# Side-chain changes in a minibinder against a Bacillales aldolase

This site posed a problem of mixed chemistry. Built mostly from loops, it combined charged and polar groups, which are costly to remove from water without a partner, with aromatic and aliphatic surfaces. The target was the bifunctional 4-hydroxy-2-oxoglutarate aldolase/2-dehydro-3-deoxy-phosphogluconate aldolase from Bacillales, and the binder was a 70-residue helical miniprotein.

Target sequence: MAVLEKIKDHKMIGILRGYDTDDAVKIVDTLVQNDFRVIEVALNSPNAKETLRALKKNFGNDITLGAGTVLTVEDAKACIDIGVEFLLAPVYGKAVLEFANEQGILYIPGCYTPTEIYDAHMAGAKMIKVFPAGQLGSAYIKDVLAPMNDLVLLPTGGVSADNINTFFEVGAAAVGINSALVPSNRTVDEALVEEINERVQKLKGKVE

Starting binder: MIEEFRRQLEFVDANEDSFEAEELAFFLMRATHPDADGEEAFVVMRAFLENNSDAQLLRRAKDALRERLQ

Folding the sequences together gives this model.
């Protein structure tokens, strides 16, 4: 199954930011235990490339692994060499999109305006991150899709259990989730593991 | 554009403890470089993320948004 189809079937990309390698492995193990298997590691995290290597080693094909905050072709190349399966960014980088397409790797550019979304689509982006989605709202997603209904959109930023269904109701293909899934700046202990268990189940219950 | 910045400021003010660095850097970039496209947006976003703490990003984003509304 192609990576794009795995993302659409899973409905949620879980975003990890700010955790070091050992902590990230524990968090991802918790997510996998809850059958949450599409994972993005933000490159501005501590030792992010080492973390990506460790996740590939420990989980292999049990997860679909992506790198986020990919802002340069150099970073995209490094992630692909590690075995990352998809790339994301908060903004649209044409050079990164062209490089990823040449490599046959999914790049999900971040876009804000309809013009940015249209330009990314016409340049060959197969899925487009609409960021920051919490601020934009689901009505914005609906309005973008109305004249361009073949777009494959990934609302990201401010997505939570309270609003996640509204994005799917208007035709989002999947969503990106960060702090609503994995709280920021926490000690990775039994309390956090239980909190993540609860958050995963709550989010999955909303999308069923 | 003024309505965009008003909505962003209202959203930031209502949700101060819920933002991540990437979101705050995005709001700051939009307010300071409203015409930035792909490559310029990359450079600006990277600079903001590399040179600011989360608290600095929040403060700067709010200040920049307020300035746009004056």
């Amino acid at each position: 199954m192609a990576v794009l189809e795995k993302i659409k079937d899973h409905k949620m990309i879980g975003i990890l930011r700010g955790y070091d390698t050992d902590d990230a492995v524990k968090i991802v193990d918790t997510l996998v235990q809850n059958d949450f298997r599409v994972i993005e590691v933000a490159l501005n995290s501590p030792n992010a490339k080492e973390t990506l290597r460790a996740l590939k080693k420990n989980f292999g094909n049990d997860i679909t692994l992506g790198a986020g905050t990919v802002l340069t072709v150099e970073d995209a190349k490094a992630c692909i060499d590690i075995g990352v399966e998809f790339l994301l960014a908060p903004v649209y980088g044409k050079a990164v999109l062209e490089f990823a397409n040449e490599q046959g790797i999914l790049y999900i550019p971040g876009c804000y305006t309809p013009t940015e979304i249209y330009d990314a689509h016409m340049a060959g982006a197969k899925m487009i991150k609409v960021f920051p989605a919490g601020q934009l709202g689901s009505a914005y997603i609906k309005d973008v899709l109305a004249p361009m209904n073949d777009l494959v959109l990934l609302p990201t930023g401010g997505v939570s259990a309270d609003n996640i269904n509204t994005f799917f109701e208007v035709g989002a293909a999947a969503v990106g989730i960060n702090s609503a899934l994995v709280p920021s700046n926490r000690t990775v202990d039994e309390a956090l593991v239980e909190e993540i268990n609860e958050r995963v189940q709550k989010l999955k219950g909303k999308v069923e | 554009m003024i309505e965009e910045f008003r909505r962003q400021l209202e959203f930031v003010d209502a949700n101060e403890d819920s933002f991540e660095a990437e979101e705050l850097a995005f709001f700051l970039m939009r307010a300071t470089h409203p015409d930035a496209d792909g490559e310029e947006a990359f450079v600006v976003m990277r600079a903001f993320l590399e040179n600011n703490s989360d608290a600095q990003l929040l403060r700067r984003a709010k200040d920049a948004l307020r300035e746009r509304l004056q």

All structures and binding outcomes here were computed, with nothing measured. Each variant was made from, and compared with, the best design up to that point, called the baseline. The starting binder could not be placed on the target with confidence.

## Glu20Asp

Incorporating Glu20Asp was predicted to boost affinity. Asp20, in a binder loop, formed a salt bridge with target Arg17 and lay against both that residue and Asn178. Aspartate keeps the charge of glutamate with one methylene fewer, so it may have held the carboxylate at a more suitable distance, although there was no reliable Glu20 geometry to compare. The change was kept.

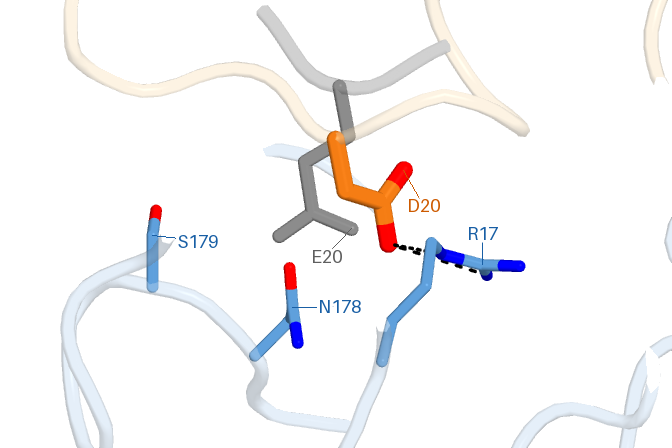
Glu20Asp, with the old side chain in gray, the new one in orange, and target Arg17, Asn178 and Ser179 in blue. Throughout, dashed lines are the polar contacts of just the one model drawn; the text follows the consensus of the predictions, so the two can differ.

## Ala21Phe and Arg46Met

With Ala21Phe and Arg46Met introduced, predicted affinity fell sharply. In the baseline, Ala21 in binder helix 2 grazed target Arg17 and Asn44, while Arg46 in helix 3 rested on target Thr72. The variant had no dependable binding mode. A phenyl ring could have crowded the polar surroundings of Arg17, but neither change was tested alone, and both were dropped.

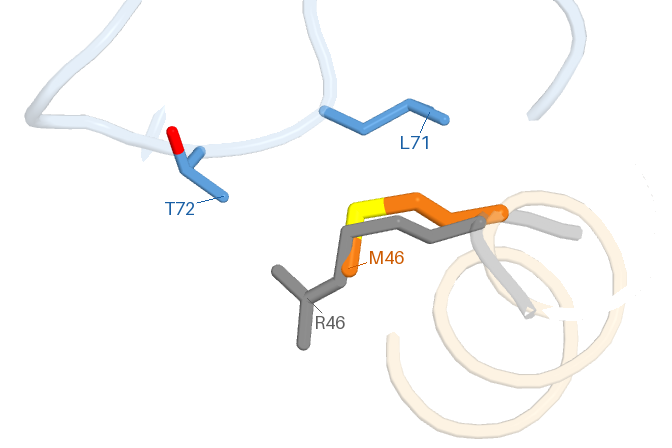
Arg46Met near target Leu71 and Thr72, with the variant laid onto the earlier design's pose.

## Glu39Lys and Phe42Asp

Binding-wise, the variant with Glu39Lys and Phe42Asp was predicted to be about unchanged. Both positions were in binder helix 3. Glu39 had only brushed target Ala95, and Lys39 found no lasting partner. Phe42 had covered target Leu71, Ala89, Val91, Tyr92, Gly93 and Val96, whereas Asp42 reached only Leu71. Elsewhere, binder Met29 gained contact with target Val91, and binder Ser18 lost a backbone hydrogen bond to target Ser179.

Giving up so much packing at no apparent cost suggested that the ring contributed less than its footprint implied, though the two changes could have offset each other. Neither was kept.

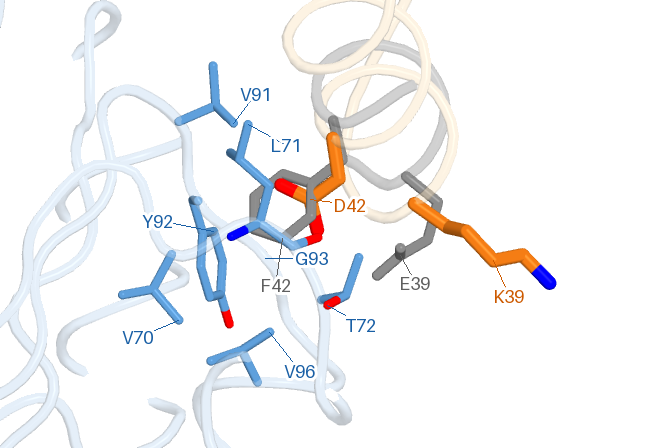
Phe42Asp and Glu39Lys with the target surface around Leu71, Val91, Tyr92 and Val96.

## Phe11Tyr

Computed against the baseline, Phe11Tyr came out positive for binding. Both rings, projecting from binder helix 1, sat against target Gly134 and Gln135. A hydroxyl may have suited the polar neighborhood of the glutamine, but no new hydrogen bond appeared, so the contacts left the gain unexplained. Tyr11 joined Asp20 in the baseline.

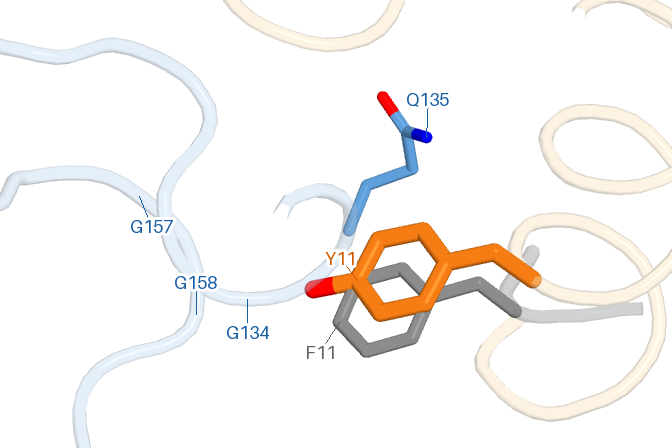
Phe11Tyr with target Gly134, Gln135, Gly157 and Gly158.

## Asp20Thr

Incorporating Asp20Thr was predicted to reduce affinity greatly. Binder Asp20 had been paired with target Arg17, and with threonine there the complex could no longer be modelled confidently. Threonine is neutral and branches close to the backbone, so the missing charge was a likely cause, perhaps compounded by an altered loop shape. Asp20 stayed.

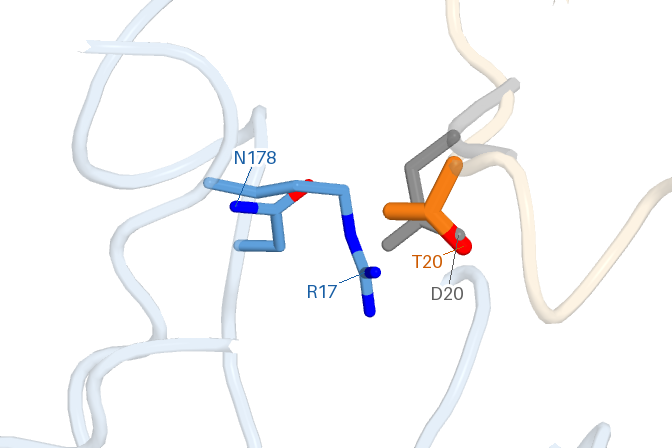
Asp20Thr beside target Arg17 and Asn178.

## Ala21Tyr and Arg30Val

With Ala21Tyr and Arg30Val in binder helix 2, computed affinity dropped steeply. Ala21 had lightly touched target Arg17 and Asn44, and Arg30 had leaned on target Tyr112, but the variant gave no trustworthy pose. Both variants with an aromatic residue at position 21 had now fared badly, which pointed to limited room there. Each carried a second change, however, so that remained an inference. The pair was discarded.

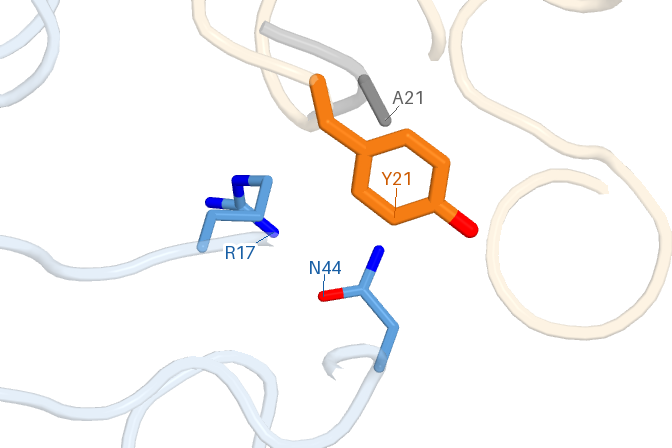
Ala21Tyr beside target Arg17 and Asn44.

## Phe42Leu

In predicted binding, the Phe42Leu variant was essentially unchanged. Leucine preserved the contacts with target Leu71, Val91 and Gly93 but did not reach Tyr92 or Val96. This single change indicated more directly that the binder did not need a ring here. With no gain to carry forward, the baseline retained Phe42.

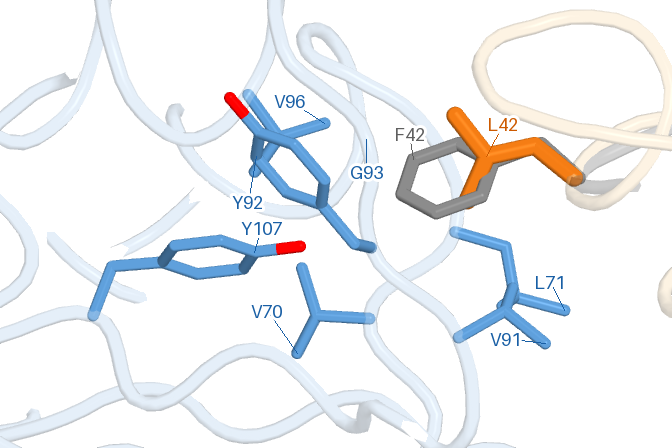
Phe42Leu with the target surface that includes Leu71, Val91, Tyr92, Gly93 and Val96.

## Phe42Ala

For Phe42Ala, the computed outcome against the baseline was strongly positive. Alanine touched only target Leu71, giving up Val91, Tyr92, Gly93 and Val96, and binder Met45 also lost its contact with target Val91.

Those losses did not explain the improvement. Possibly a small side chain let helix 3 settle with less strain than phenylalanine or leucine allowed. Aspartate had also touched only Leu71, without a gain, but it brought a charge to a largely nonpolar patch and came paired with Glu39Lys. Ala42 entered the baseline.

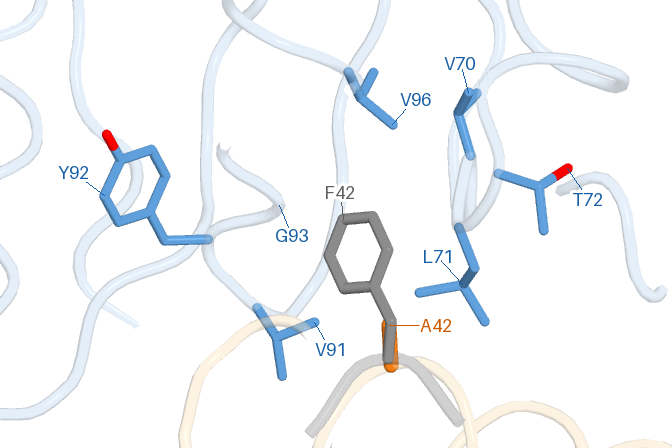
Phe42Ala with the target patch around Leu71, Val91, Tyr92, Gly93 and Val96.

## Asp20Ala

Incorporating Asp20Ala cut predicted affinity by a wide margin. Ala20 still lay against target Arg17, but the salt bridge was gone, as was the contact between binder Gln8 and target Gln135. Alanine lacks the branching of threonine, so the simplest reading of both results was that position 20 needed its negative charge. The earlier comparison with glutamate suggested that length mattered too. Asp20 was retained.

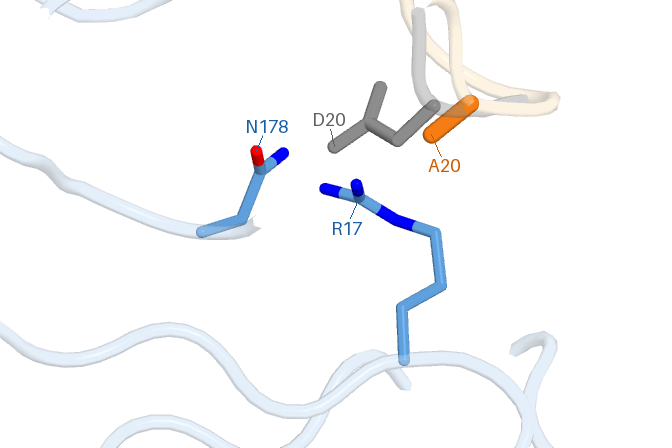
Asp20Ala next to target Arg17 and Asn178.

## Arg30Met

With Arg30Met introduced, modelled affinity held roughly steady. Methionine rested on target Tyr112 as arginine had. Both offer a long, flexible chain to an aromatic ring, so this contact probably depended little on charge. The baseline kept Arg30.

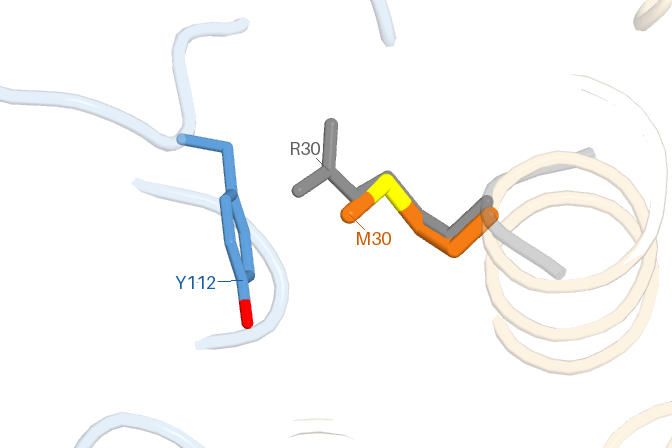
Arg30Met against target Tyr112.

## Glu22Tyr

Binding-wise, the Glu22Tyr variant was predicted to be severely impaired. Glu22, in binder helix 2, had formed salt bridges with target Arg17 and Lys129, hydrogen-bonded to Thr69, and nestled against Arg17, Pro90 and Phe131. Tyrosine kept the hydrogen bond and some packing but lost both salt bridges and the Phe131 contact. Binder Asp20 also stopped packing against target Arg17, as did binder Ala41 against target Val91.

A new salt bridge from binder Arg46 to target Asp75 did not compensate. A bulky, neutral ring was presumably a poor partner for two positive groups, and Glu22 stayed.

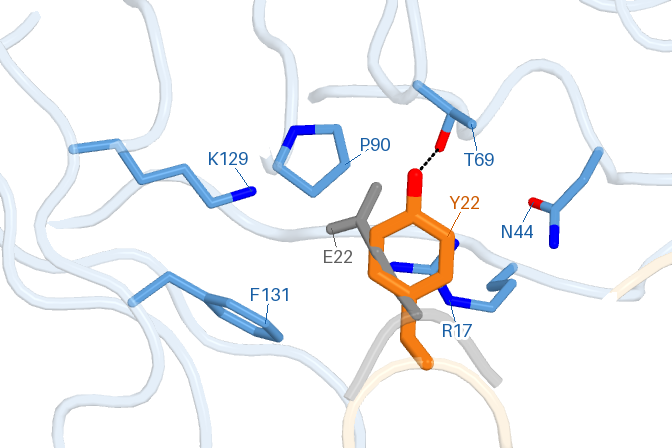
Glu22Tyr among target Arg17, Asn44, Thr69, Pro90, Lys129 and Phe131.

## Phe19Leu and Glu39Asp

Computed together against the baseline, Phe19Leu and Glu39Asp were positive for binding. Binder loop residue 19 had no persistent target contact in either form. In this baseline, Glu39 hydrogen-bonded to the backbone of target Lys94 and Ala95. Asp39 kept those bonds and added packing against Lys94, while binder Met45 picked up target Leu71.

The shorter acid may have drawn helix 3 closer, but an indirect effect of Leu19 could not be excluded. Both changes were carried forward.

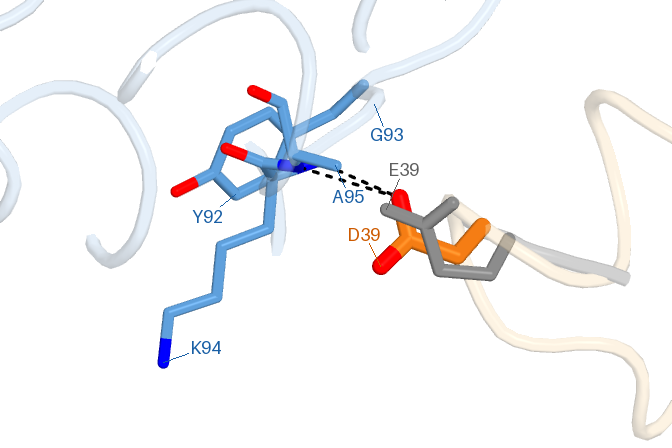
Glu39Asp with target Tyr92, Gly93, Lys94 and Ala95.

## Arg7Gln

Incorporating Arg7Gln was predicted to leave affinity about the same. In binder helix 1, either side chain only skimmed target Gln135, consistent with a peripheral position where charge mattered little. Arg7 remained.

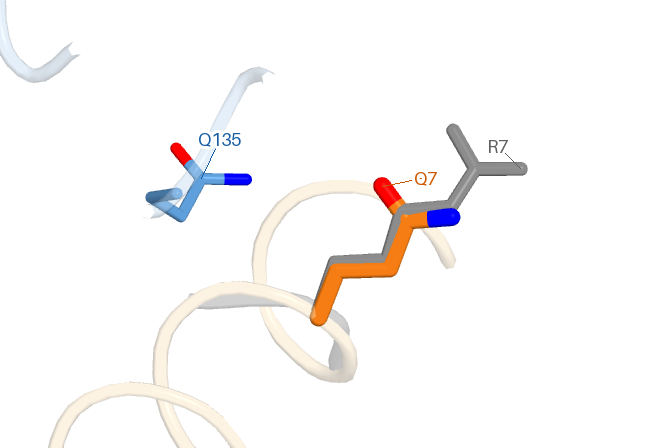
Arg7Gln near target Gln135.

## Glu22Gln and Asp39Trp

With Glu22Gln and Asp39Trp introduced, predicted affinity fell far below the baseline. Gln22 retained the packing of glutamate and hydrogen-bonded to target Arg17, Thr69 and Lys129, but a neutral amide could not preserve the salt bridges. Trp39 lost the bonds to the backbone of target Lys94 and Ala95 and made no stable contact in their place.

Elsewhere, binder Asp20, Met45 and Arg46 lost packing with target Arg17, Leu71 and Thr72, respectively. Binder Glu4 gained a hydrogen bond to target Tyr112, and binder Arg46 a salt bridge to target Asp75. Removing either carboxylate could have caused the drop, and neither change was kept.

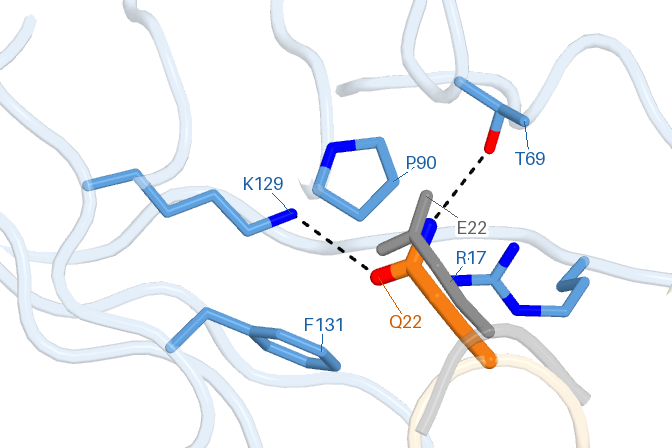
Glu22Gln among target Arg17, Thr69, Pro90, Lys129 and Phe131.

## Arg30Met on the baseline with Leu19 and Asp39

On this newer baseline, the Arg30Met variant was again about unchanged in predicted binding. Methionine maintained the contact with target Tyr112. Binder Glu4 gained a hydrogen bond to the same tyrosine and binder Met29 reached target Val91, yet these additions brought no clear benefit. Arg30 stayed.

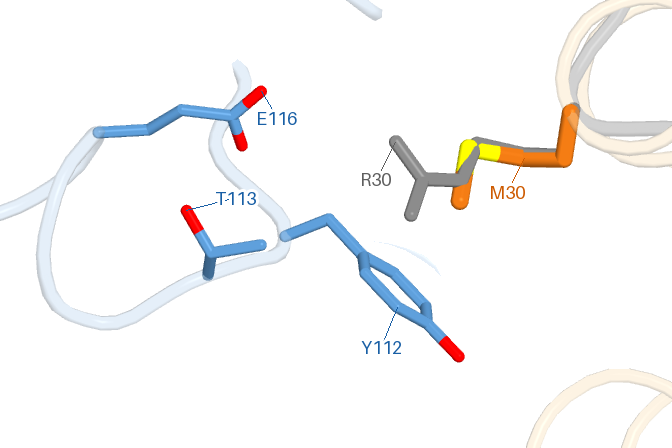
Arg30Met with target Tyr112, Thr113 and Glu116.

## The resulting design and the target's preferences

The best design carried Phe11Tyr, Phe19Leu, Glu20Asp, Glu39Asp and Phe42Ala. It was predicted to bind far better than the start, with a confidently modelled interface.

Final binder: MIEEFRRQLEYVDANEDSLDAEELAFFLMRATHPDADGDEAAVVMRAFLENNSDAQLLRRAKDALRERLQ

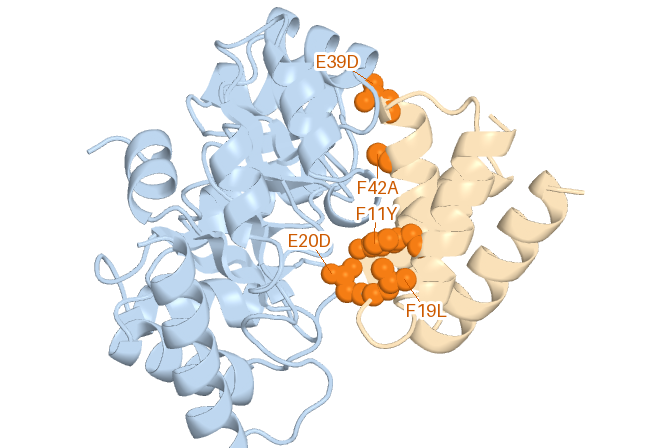
The whole final complex, with the target in pale blue, the binder in pale orange, and side chains that differ from the start as orange spheres.

The predictions favored two binder acids facing the target's basic groups: a short Asp20 for Arg17, and Glu22 for Arg17, Lys129 and nearby Thr69. A third acid, binder Asp39, met the backbone of target Lys94 and Ala95, though its contribution was never isolated.

Aromatic packing accompanied these charges, with tyrosine preferred to phenylalanine at binder position 11, against target Gly134 and Gln135. Binder Phe26 and Phe27 together covered target Tyr112, Phe131, Pro132 and Gln135 but were never varied. At binder position 42, a small alanine against target Leu71 did best despite its reduced footprint. Position 30 accepted arginine or methionine, and position 7 arginine or glutamine.

The predictions argued against neutral replacements at binder positions 20 and 22 and, less certainly because the changes came in pairs, against large rings at 21 and 39. Overall, they favored well-placed charges and suitably sized side chains over simply touching more of the target.